# Editing a nanobody against a MerR-type protein

How do you grip a surface that mixes charged side chains, greasy helix faces and exposed strand backbone? Charges need water or a partner, nonpolar groups favor burial, and backbone hydrogen bonds demand close alignment. That is the problem posed by this site on an HTH merR-type domain-containing protein from Hyphomicrobiales.

Target sequence: MQFTPGQLRETVGISVETYRHWKRVLPPFADRQGYVAGFSIGDLVAARVLRCLTETFGVRAGHLSELSVAIVRLCNASPWAKLIDRDVVIAPEAQTCRMVGHGTESVRDKPIIICPMSPLMMELGSALKGLLPASEQQQFQFPPVEFSDVRRRAGRSS

Starting nanobody: QVQLVESGGGLVQTGGSLRLSCAASGRTFSLEAMGWFRQAPGKEREFVSSILWSSGEMFYANSVKGRFTISRDNAKNTVYLQMNSLKAEDTAVYYCAALFSETDDGGEEIMRFYWGQGTQVTVSS

Backbone model:
Amino acid sequence: MQFTPGQLRETVGISVETYRHWKRVLPPFADRQGYVAGFSIGDLVAARVLRCLTETFGVRAGHLSELSVAIVRLCNASPWAKLIDRDVVIAPEAQTCRMVGHGTESVRDKPIIICPMSPLMMELGSALKGLLPASEQQQFQFPPVEFSDVRRRAGRSS
Amino acid sequence: QVQLVESGGGLVQTGGSLRLSCAASGRTFSLEAMGWFRQAPGKEREFVSSILWSSGEMFYANSVKGRFTISRDNAKNTVYLQMNSLKAEDTAVYYCAALFSETDDGGEEIMRFYWGQGTQVTVSS
């Protein structure tokens, strides 16, 4: 499923001005060569995370250029239903970004940012119900927690 | 362990061309993306161009679209930036960046960034 820039802005809750700024400074929003494929549902999730980092944590969008690529990859690597019980963890000193089970990041020896996905996913789910026909909305329901923990692709496995 | 080695910077006149290259080396397991960022004096580092490693999908900042072309050599883990029609505004230190993925024992993805030391590009009139 693909979303237009207008659908992304409305669903994620960002202004046209914010979106234009993101196009200038964030690789995932930059113009693609010749063809516009639209945004995936994972891209919308990633954009909501980026909004949280800028609006709630006060991080300037220009400082998220490299992190935005990682966040988009992580949000596209997990099925929609599994994201609700995850946290995005950013460790600037380690130069890493992770998607972990909610609440499992409890011991730290350096500054980190933890962005819980549950409230963001609930907001997105509600906004998508306002934009999509009812026939497409069912895929954005959230299952019981333990059933959603299946991760065997999209990246390397150890 | 991962090392990014940039080359191709230098001094060029307005309207001229340069080609940057960046090779990723070391014991790496999964290259996800490579790209270029730049930082002019007194300014924030900004995105220039990137390429997703598996799909080959390419992205460009508006300020360079149509003038710069990113490309890759998969066999060498090397990314290139062909810079044409250079302007004074393109003067900056250009940094290569690479994004790698790992998977821990629980199947969680860890994304790690690597940066080159930068190469100076100076566009003079």

All structures and binding outcomes here are computed, so they may be mistaken. Numbering is sequential along each chain, without an antibody scheme. Residues belong to the nanobody unless assigned to the target, and each variant is compared with the working design, the best so far.

## Arg112 to Leu

This CDR3 edit is predicted to impair binding severely. Arg112 lies against target Thr96 and hydrogen-bonds to the backbone of target Ala94. Leucine's side chain cannot donate that bond, which may matter, but the variant has no reliable pose to inspect. Arg112 stays.

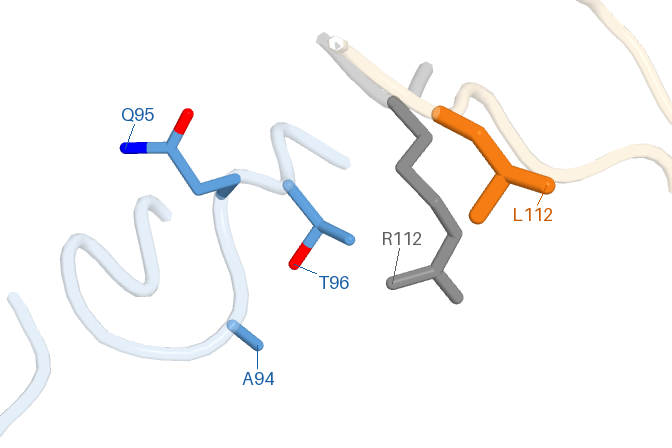
Arg112 to Leu, overlaid on the earlier pose near target Ala94, Gln95 and Thr96, with the old side chain gray, the new one orange and target residues blue. Each close-up shows one of several predicted models, with close polar atoms joined by dashes; only those that persist from model to model count as bonds in the text.

## Asp104 to Arg, Ile110 to Trp, Phe113 to Lys

Together, these CDR3 edits are predicted to impair binding greatly and are dropped. Asp104 forms a salt bridge with target Arg98, Ile110 touches target Thr96 and Arg98, and Phe113 rests on target Glu66, Leu67, Ala70 and Gln95. Charge repulsion, crowding or a buried lysine could each contribute, but the new pose is uncertain.

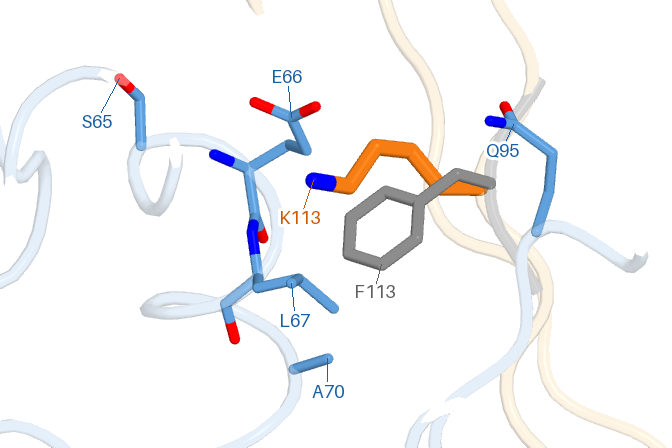
Phe113 to Lys, overlaid on the earlier pose near target Glu66, Leu67, Ala70 and Gln95.

## Asp104 to Phe

On its own, this edit is predicted to impair binding. Phenylalanine gives up the salt bridge to target Arg98 without finding a lasting contact, and Glu108 loses its bridge to target Arg86. An acid seems to suit this basic patch, so Asp104 remains.

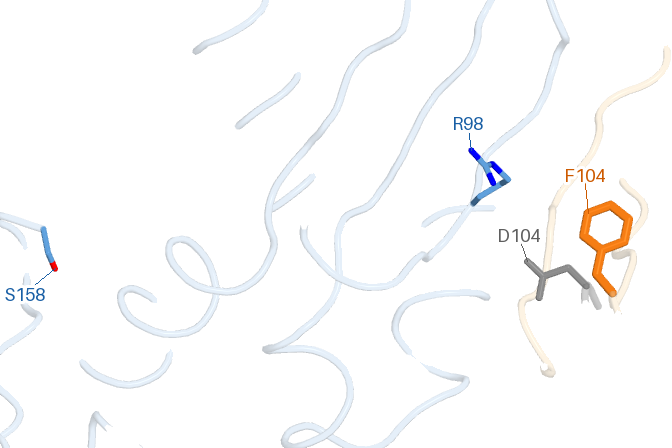
Asp104 to Phe, with target Arg98 and Ser158.

## Glu57 to Ile, Ile110 to Val, Phe113 to Leu

The combination is predicted to impair binding sharply and is set aside. It removes CDR2's salt bridge from Glu57 to target Arg32 and shrinks the side chains at 110 and 113. Without a dependable pose, no single edit can be blamed.

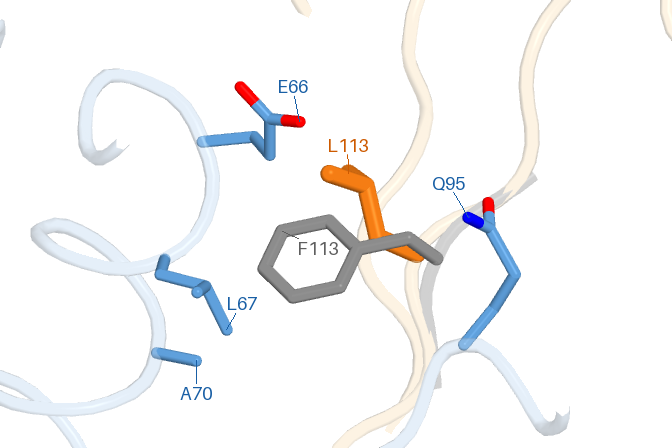
Phe113 to Leu, overlaid on the earlier pose near target Glu66, Leu67, Ala70 and Gln95.

## Phe29 to Gly, Phe113 to Asn

This pair is predicted to impair binding heavily, and neither edit is kept. Phe29 in CDR1 makes no consistent target contact, though it may support its own loop. Asparagine at 113 offers less nonpolar surface to the target helix. The pose is too uncertain to separate these possibilities.

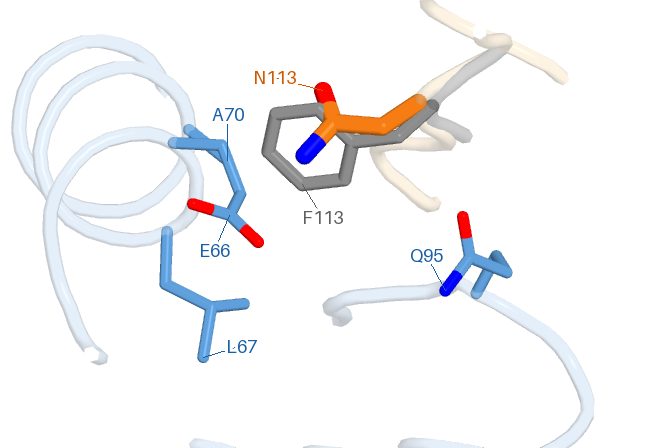
Phe113 to Asn, overlaid on the earlier pose near target Glu66, Leu67, Ala70 and Gln95.

## Glu57 to Ile, Glu108 to Asn, Glu109 to Val

Replacing these glutamates is predicted to improve binding, and the variant becomes the working design. Ile57 and Asn108 still touch target Arg32 and Val100, respectively, although the salt bridges to target Arg32 and Arg86 disappear. Val109 keeps the contact with target Leu74 and adds a backbone hydrogen bond to target Met99, plausibly because valine suits both a greasy neighbor and a strand.

Elsewhere, Met58 gains a backbone bond with target Gln33 and Phe59 reaches target Pro28, while Arg112 loses its bond to target Ala94. The credit belongs to the whole set.

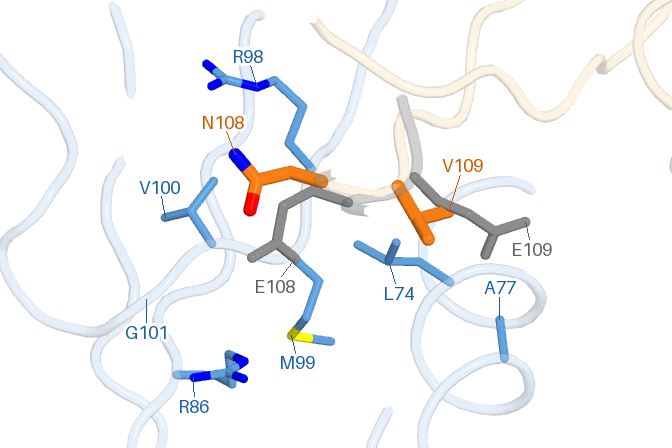
Glu109 to Val and Glu108 to Asn, with target Leu74, Arg86, Met99 and Val100.

## Val109 to Leu, Ile110 to Val

These neighboring edits are predicted to improve binding, and both join the working design. Leu109 retains the contact with target Leu74 and the backbone bond to target Met99, while Val110 still meets target Thr96 and Arg98. The unchanged partners leave the gain unexplained, though a closer fit is possible.

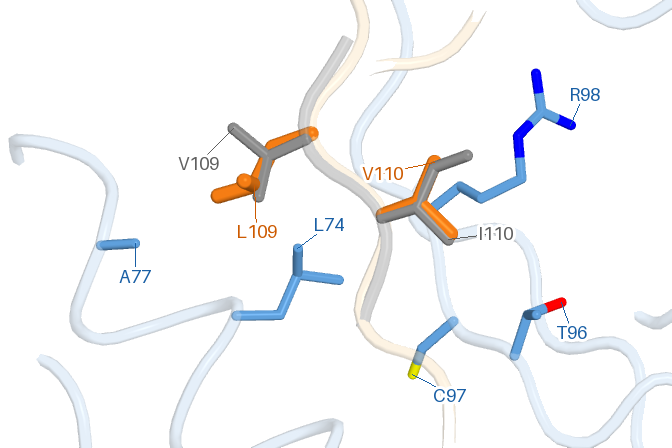
Val109 to Leu and Ile110 to Val, with target Leu74, Ala77, Thr96 and Arg98.

## Ser30 to Gly

This CDR1 edit is predicted to leave binding essentially unchanged. Neither residue engages the target consistently, so there is little to gain or lose. Ser30 stays.

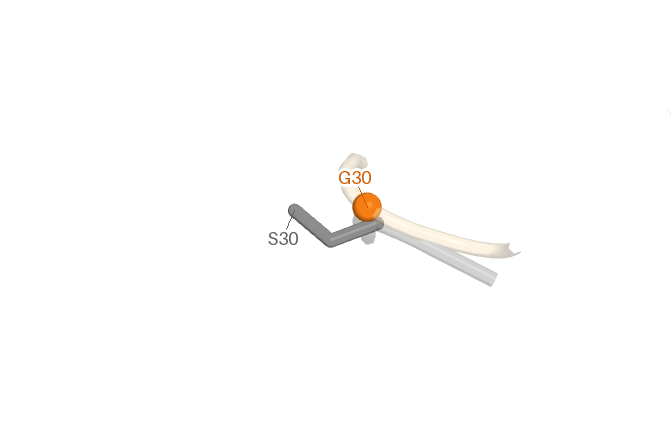
Ser30 to Gly, with no target residue close enough to draw.

## Ile57 to Leu, Val110 to Phe

Predicted binding is about the same with this pair, which is not adopted. Position 57 trades its current contact, target Tyr35, for target Arg32 and Val36. Phe110 touches target Arg98 but loses target Thr96, and Phe113 loses both target Ala70 and its backbone bond to target Gln95. Gains and losses may cancel.

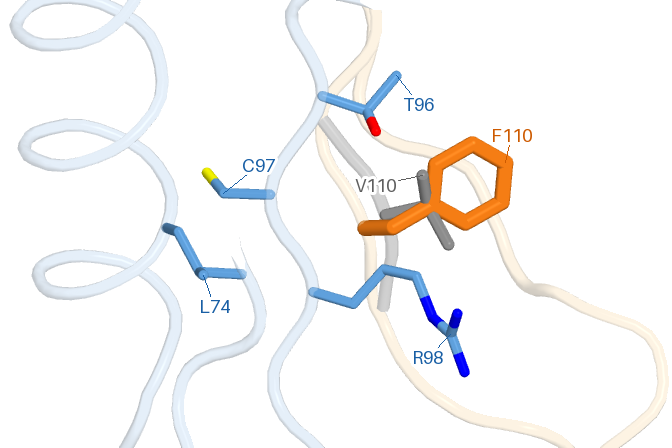
Val110 to Phe, with target Thr96, Cys97 and Arg98.

## Ile57 to Val, Asn108 to Asp

The two edits are predicted to make little difference to binding. Val57 still touches target Tyr35, and Asp108 adds a salt bridge to target Arg98 while staying against target Val100. An exposed ion pair may scarcely repay the water it displaces. The working design stands.

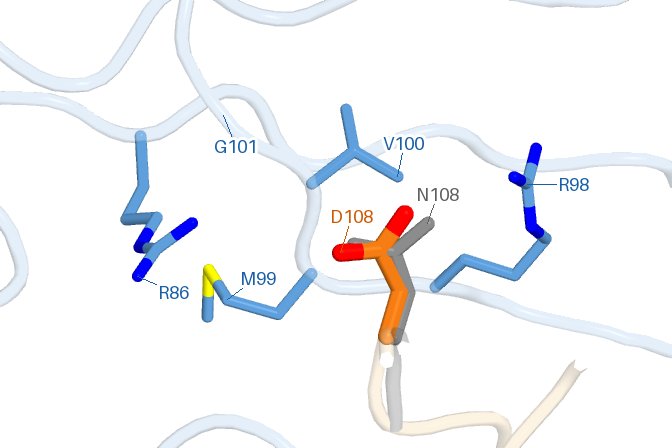
Asn108 to Asp, with target Arg98 and Val100.

## Phe59 to Asp, Met111 to Val

This variant is predicted to impair binding drastically and is discarded. Phe59 in CDR2 covers target Pro28, Ala30 and Arg32. Met111 in CDR3 reaches target Ala70, Arg73 and Leu74 and shares a backbone bond with target Cys97. Both replacements probably sacrifice nonpolar contact, though no trustworthy pose confirms it.

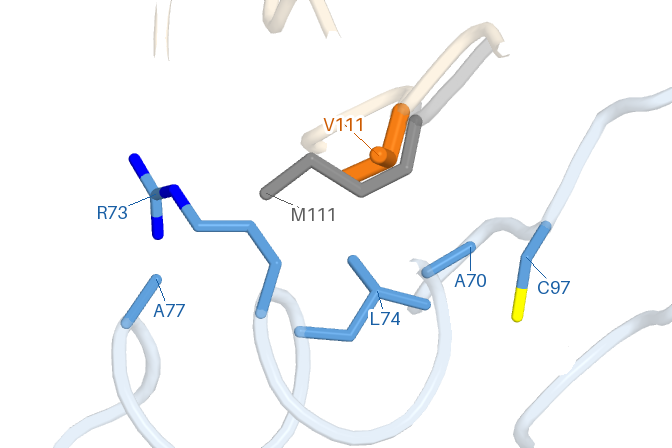
Met111 to Val, with target Ala70, Arg73, Leu74 and Cys97.

## Ile57 to Phe, Met58 to Gln, Leu109 to Met

These edits are predicted to impair binding and are not carried forward. Phe57 moves to target Ala30 and Asp31, Gln58 loses the contact and backbone bond with target Gln33, and Phe59 leaves target Pro28. Met109 keeps its predecessor's contacts and adds target Ala77, so the trouble more likely lies in CDR2.

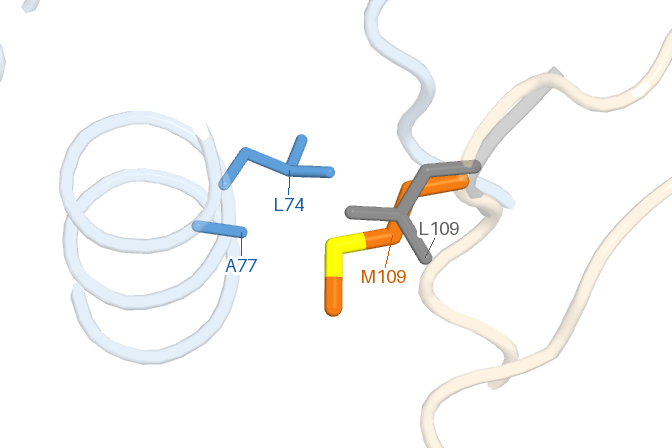
Leu109 to Met, with target Leu74 and Ala77.

## Phe113 to Leu

Made alone, this edit is predicted to improve binding, and it enters the working design. Leucine gives up the ring's contacts with target Val69 and Ala70, keeps target Glu66, and nestles against target Gln95 with their backbone bond intact. A smaller nonpolar group may fit better here.

Ile57, Val110 and Leu113, which fared badly together in the starting design, are now all present. The difference is Asn108 and Leu109, suggesting that their value depends on the surrounding loop.

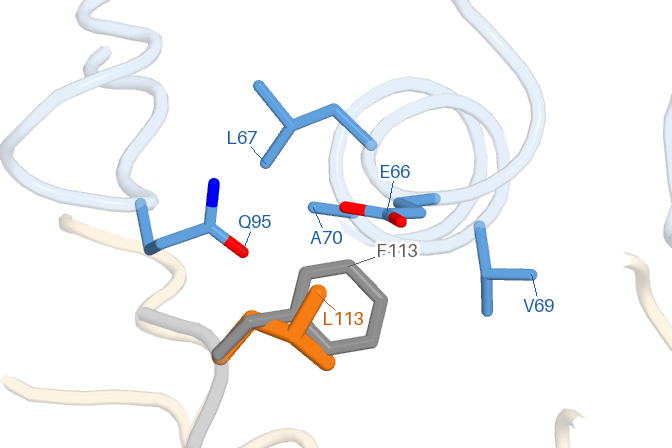
Phe113 to Leu, with target Glu66, Val69, Ala70 and Gln95.

## Met58 to Tyr, Leu113 to His

Introducing both rings is predicted to impair binding severely, so neither stays. Met58 and Leu113 hold backbone bonds to target Gln33 and Gln95, respectively. Stiffer, more polar side chains might disturb either, but the modelled placement is unreliable.

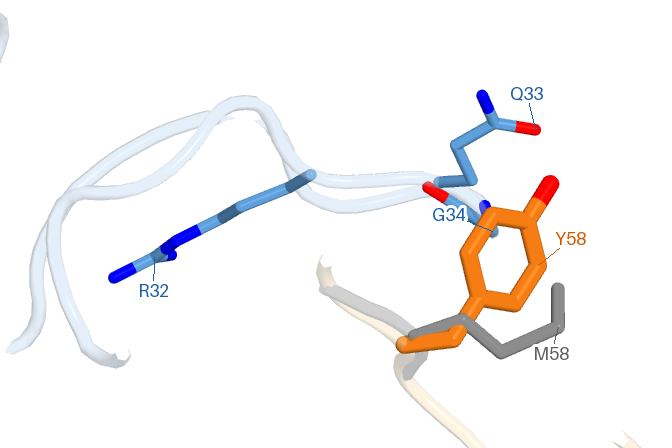
Met58 to Tyr, overlaid on the earlier pose near target Arg32, Gln33 and Gly34.

## Glu32 to Thr, Ile57 to Leu, Asp104 to Gly

This set is predicted to impair binding greatly and is left behind. It removes the acids that pair with target Arg73 and Arg98, whereas Ile57 now only grazes target Arg32, Gln33 and Val36. The lost salt bridges are the likelier cause, although no clear pose emerges.

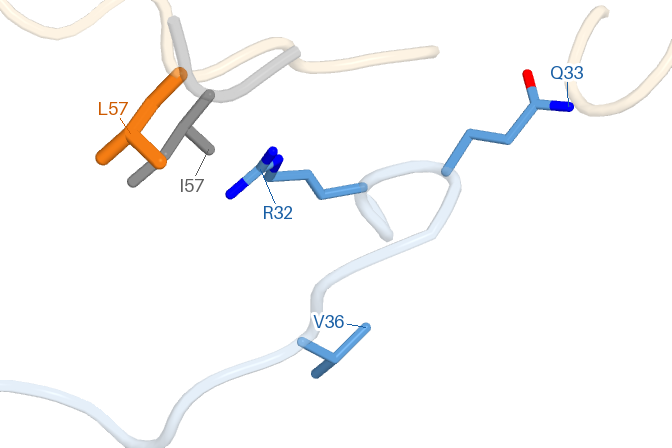
Ile57 to Leu, with target Arg32, Gln33 and Val36.

## Ile57 to Met, Asn108 to His

These edits are predicted to impair binding substantially, a large loss that leaves the working design in place. His108 loses the contact with target Val100, and Met57 meets target Asp85, outside its former patch. The nanobody appears to shift, for reasons the contacts do not reveal.

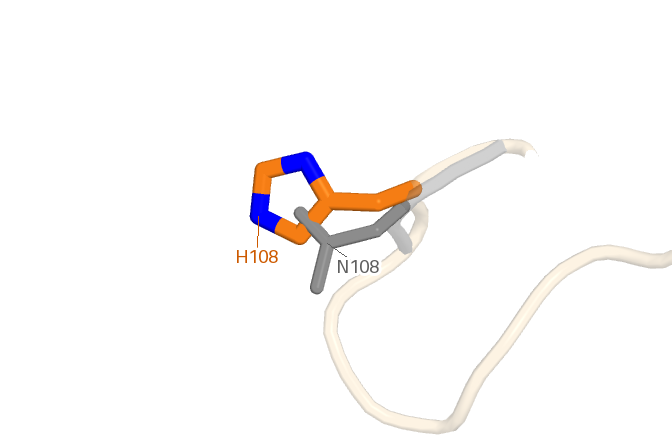
Asn108 to His, with the old binder overlaid on the new pose and no target residue close enough to draw.

## What this target wants

The best design carries Ile57, Asn108, Leu109, Val110 and Leu113. It is predicted to bind far better than the start, with a confidently modelled interface.

Final nanobody: QVQLVESGGGLVQTGGSLRLSCAASGRTFSLEAMGWFRQAPGKEREFVSSILWSSGIMFYANSVKGRFTISRDNAKNTVYLQMNSLKAEDTAVYYCAALFSETDDGGNLVMRLYWGQGTQVTVSS

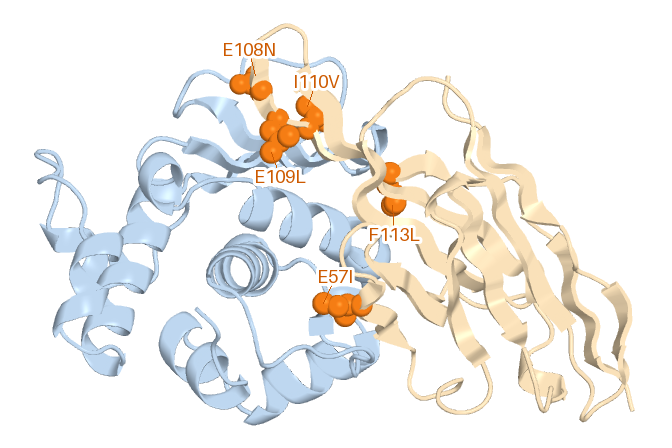
The final complex, with the target pale blue, the nanobody pale orange and changed side chains as orange spheres.

The predictions favor a CDR3 whose backbone at 109, 111 and 113 pairs with target Met99, Cys97 and Gln95, while leucine, methionine and leucine cover the adjacent helix. Valine suits 110, and a small polar residue suits 108. In CDR2, Met58 and Phe59 hold the region from target Pro28 to Gln33, with framework Phe37, Phe47 and Trp115 adding nonpolar contact.

Charge is favored selectively: Glu32 pairs with target Arg73, Asp104 with target Arg98, and framework Lys65 with target Asp31. Avoid leucine in place of Arg112 or phenylalanine in place of Asp104. Polar residues at 113, a shorter side chain at 111 and replacements at 58 or 59 also look risky, though that evidence comes only from combined edits.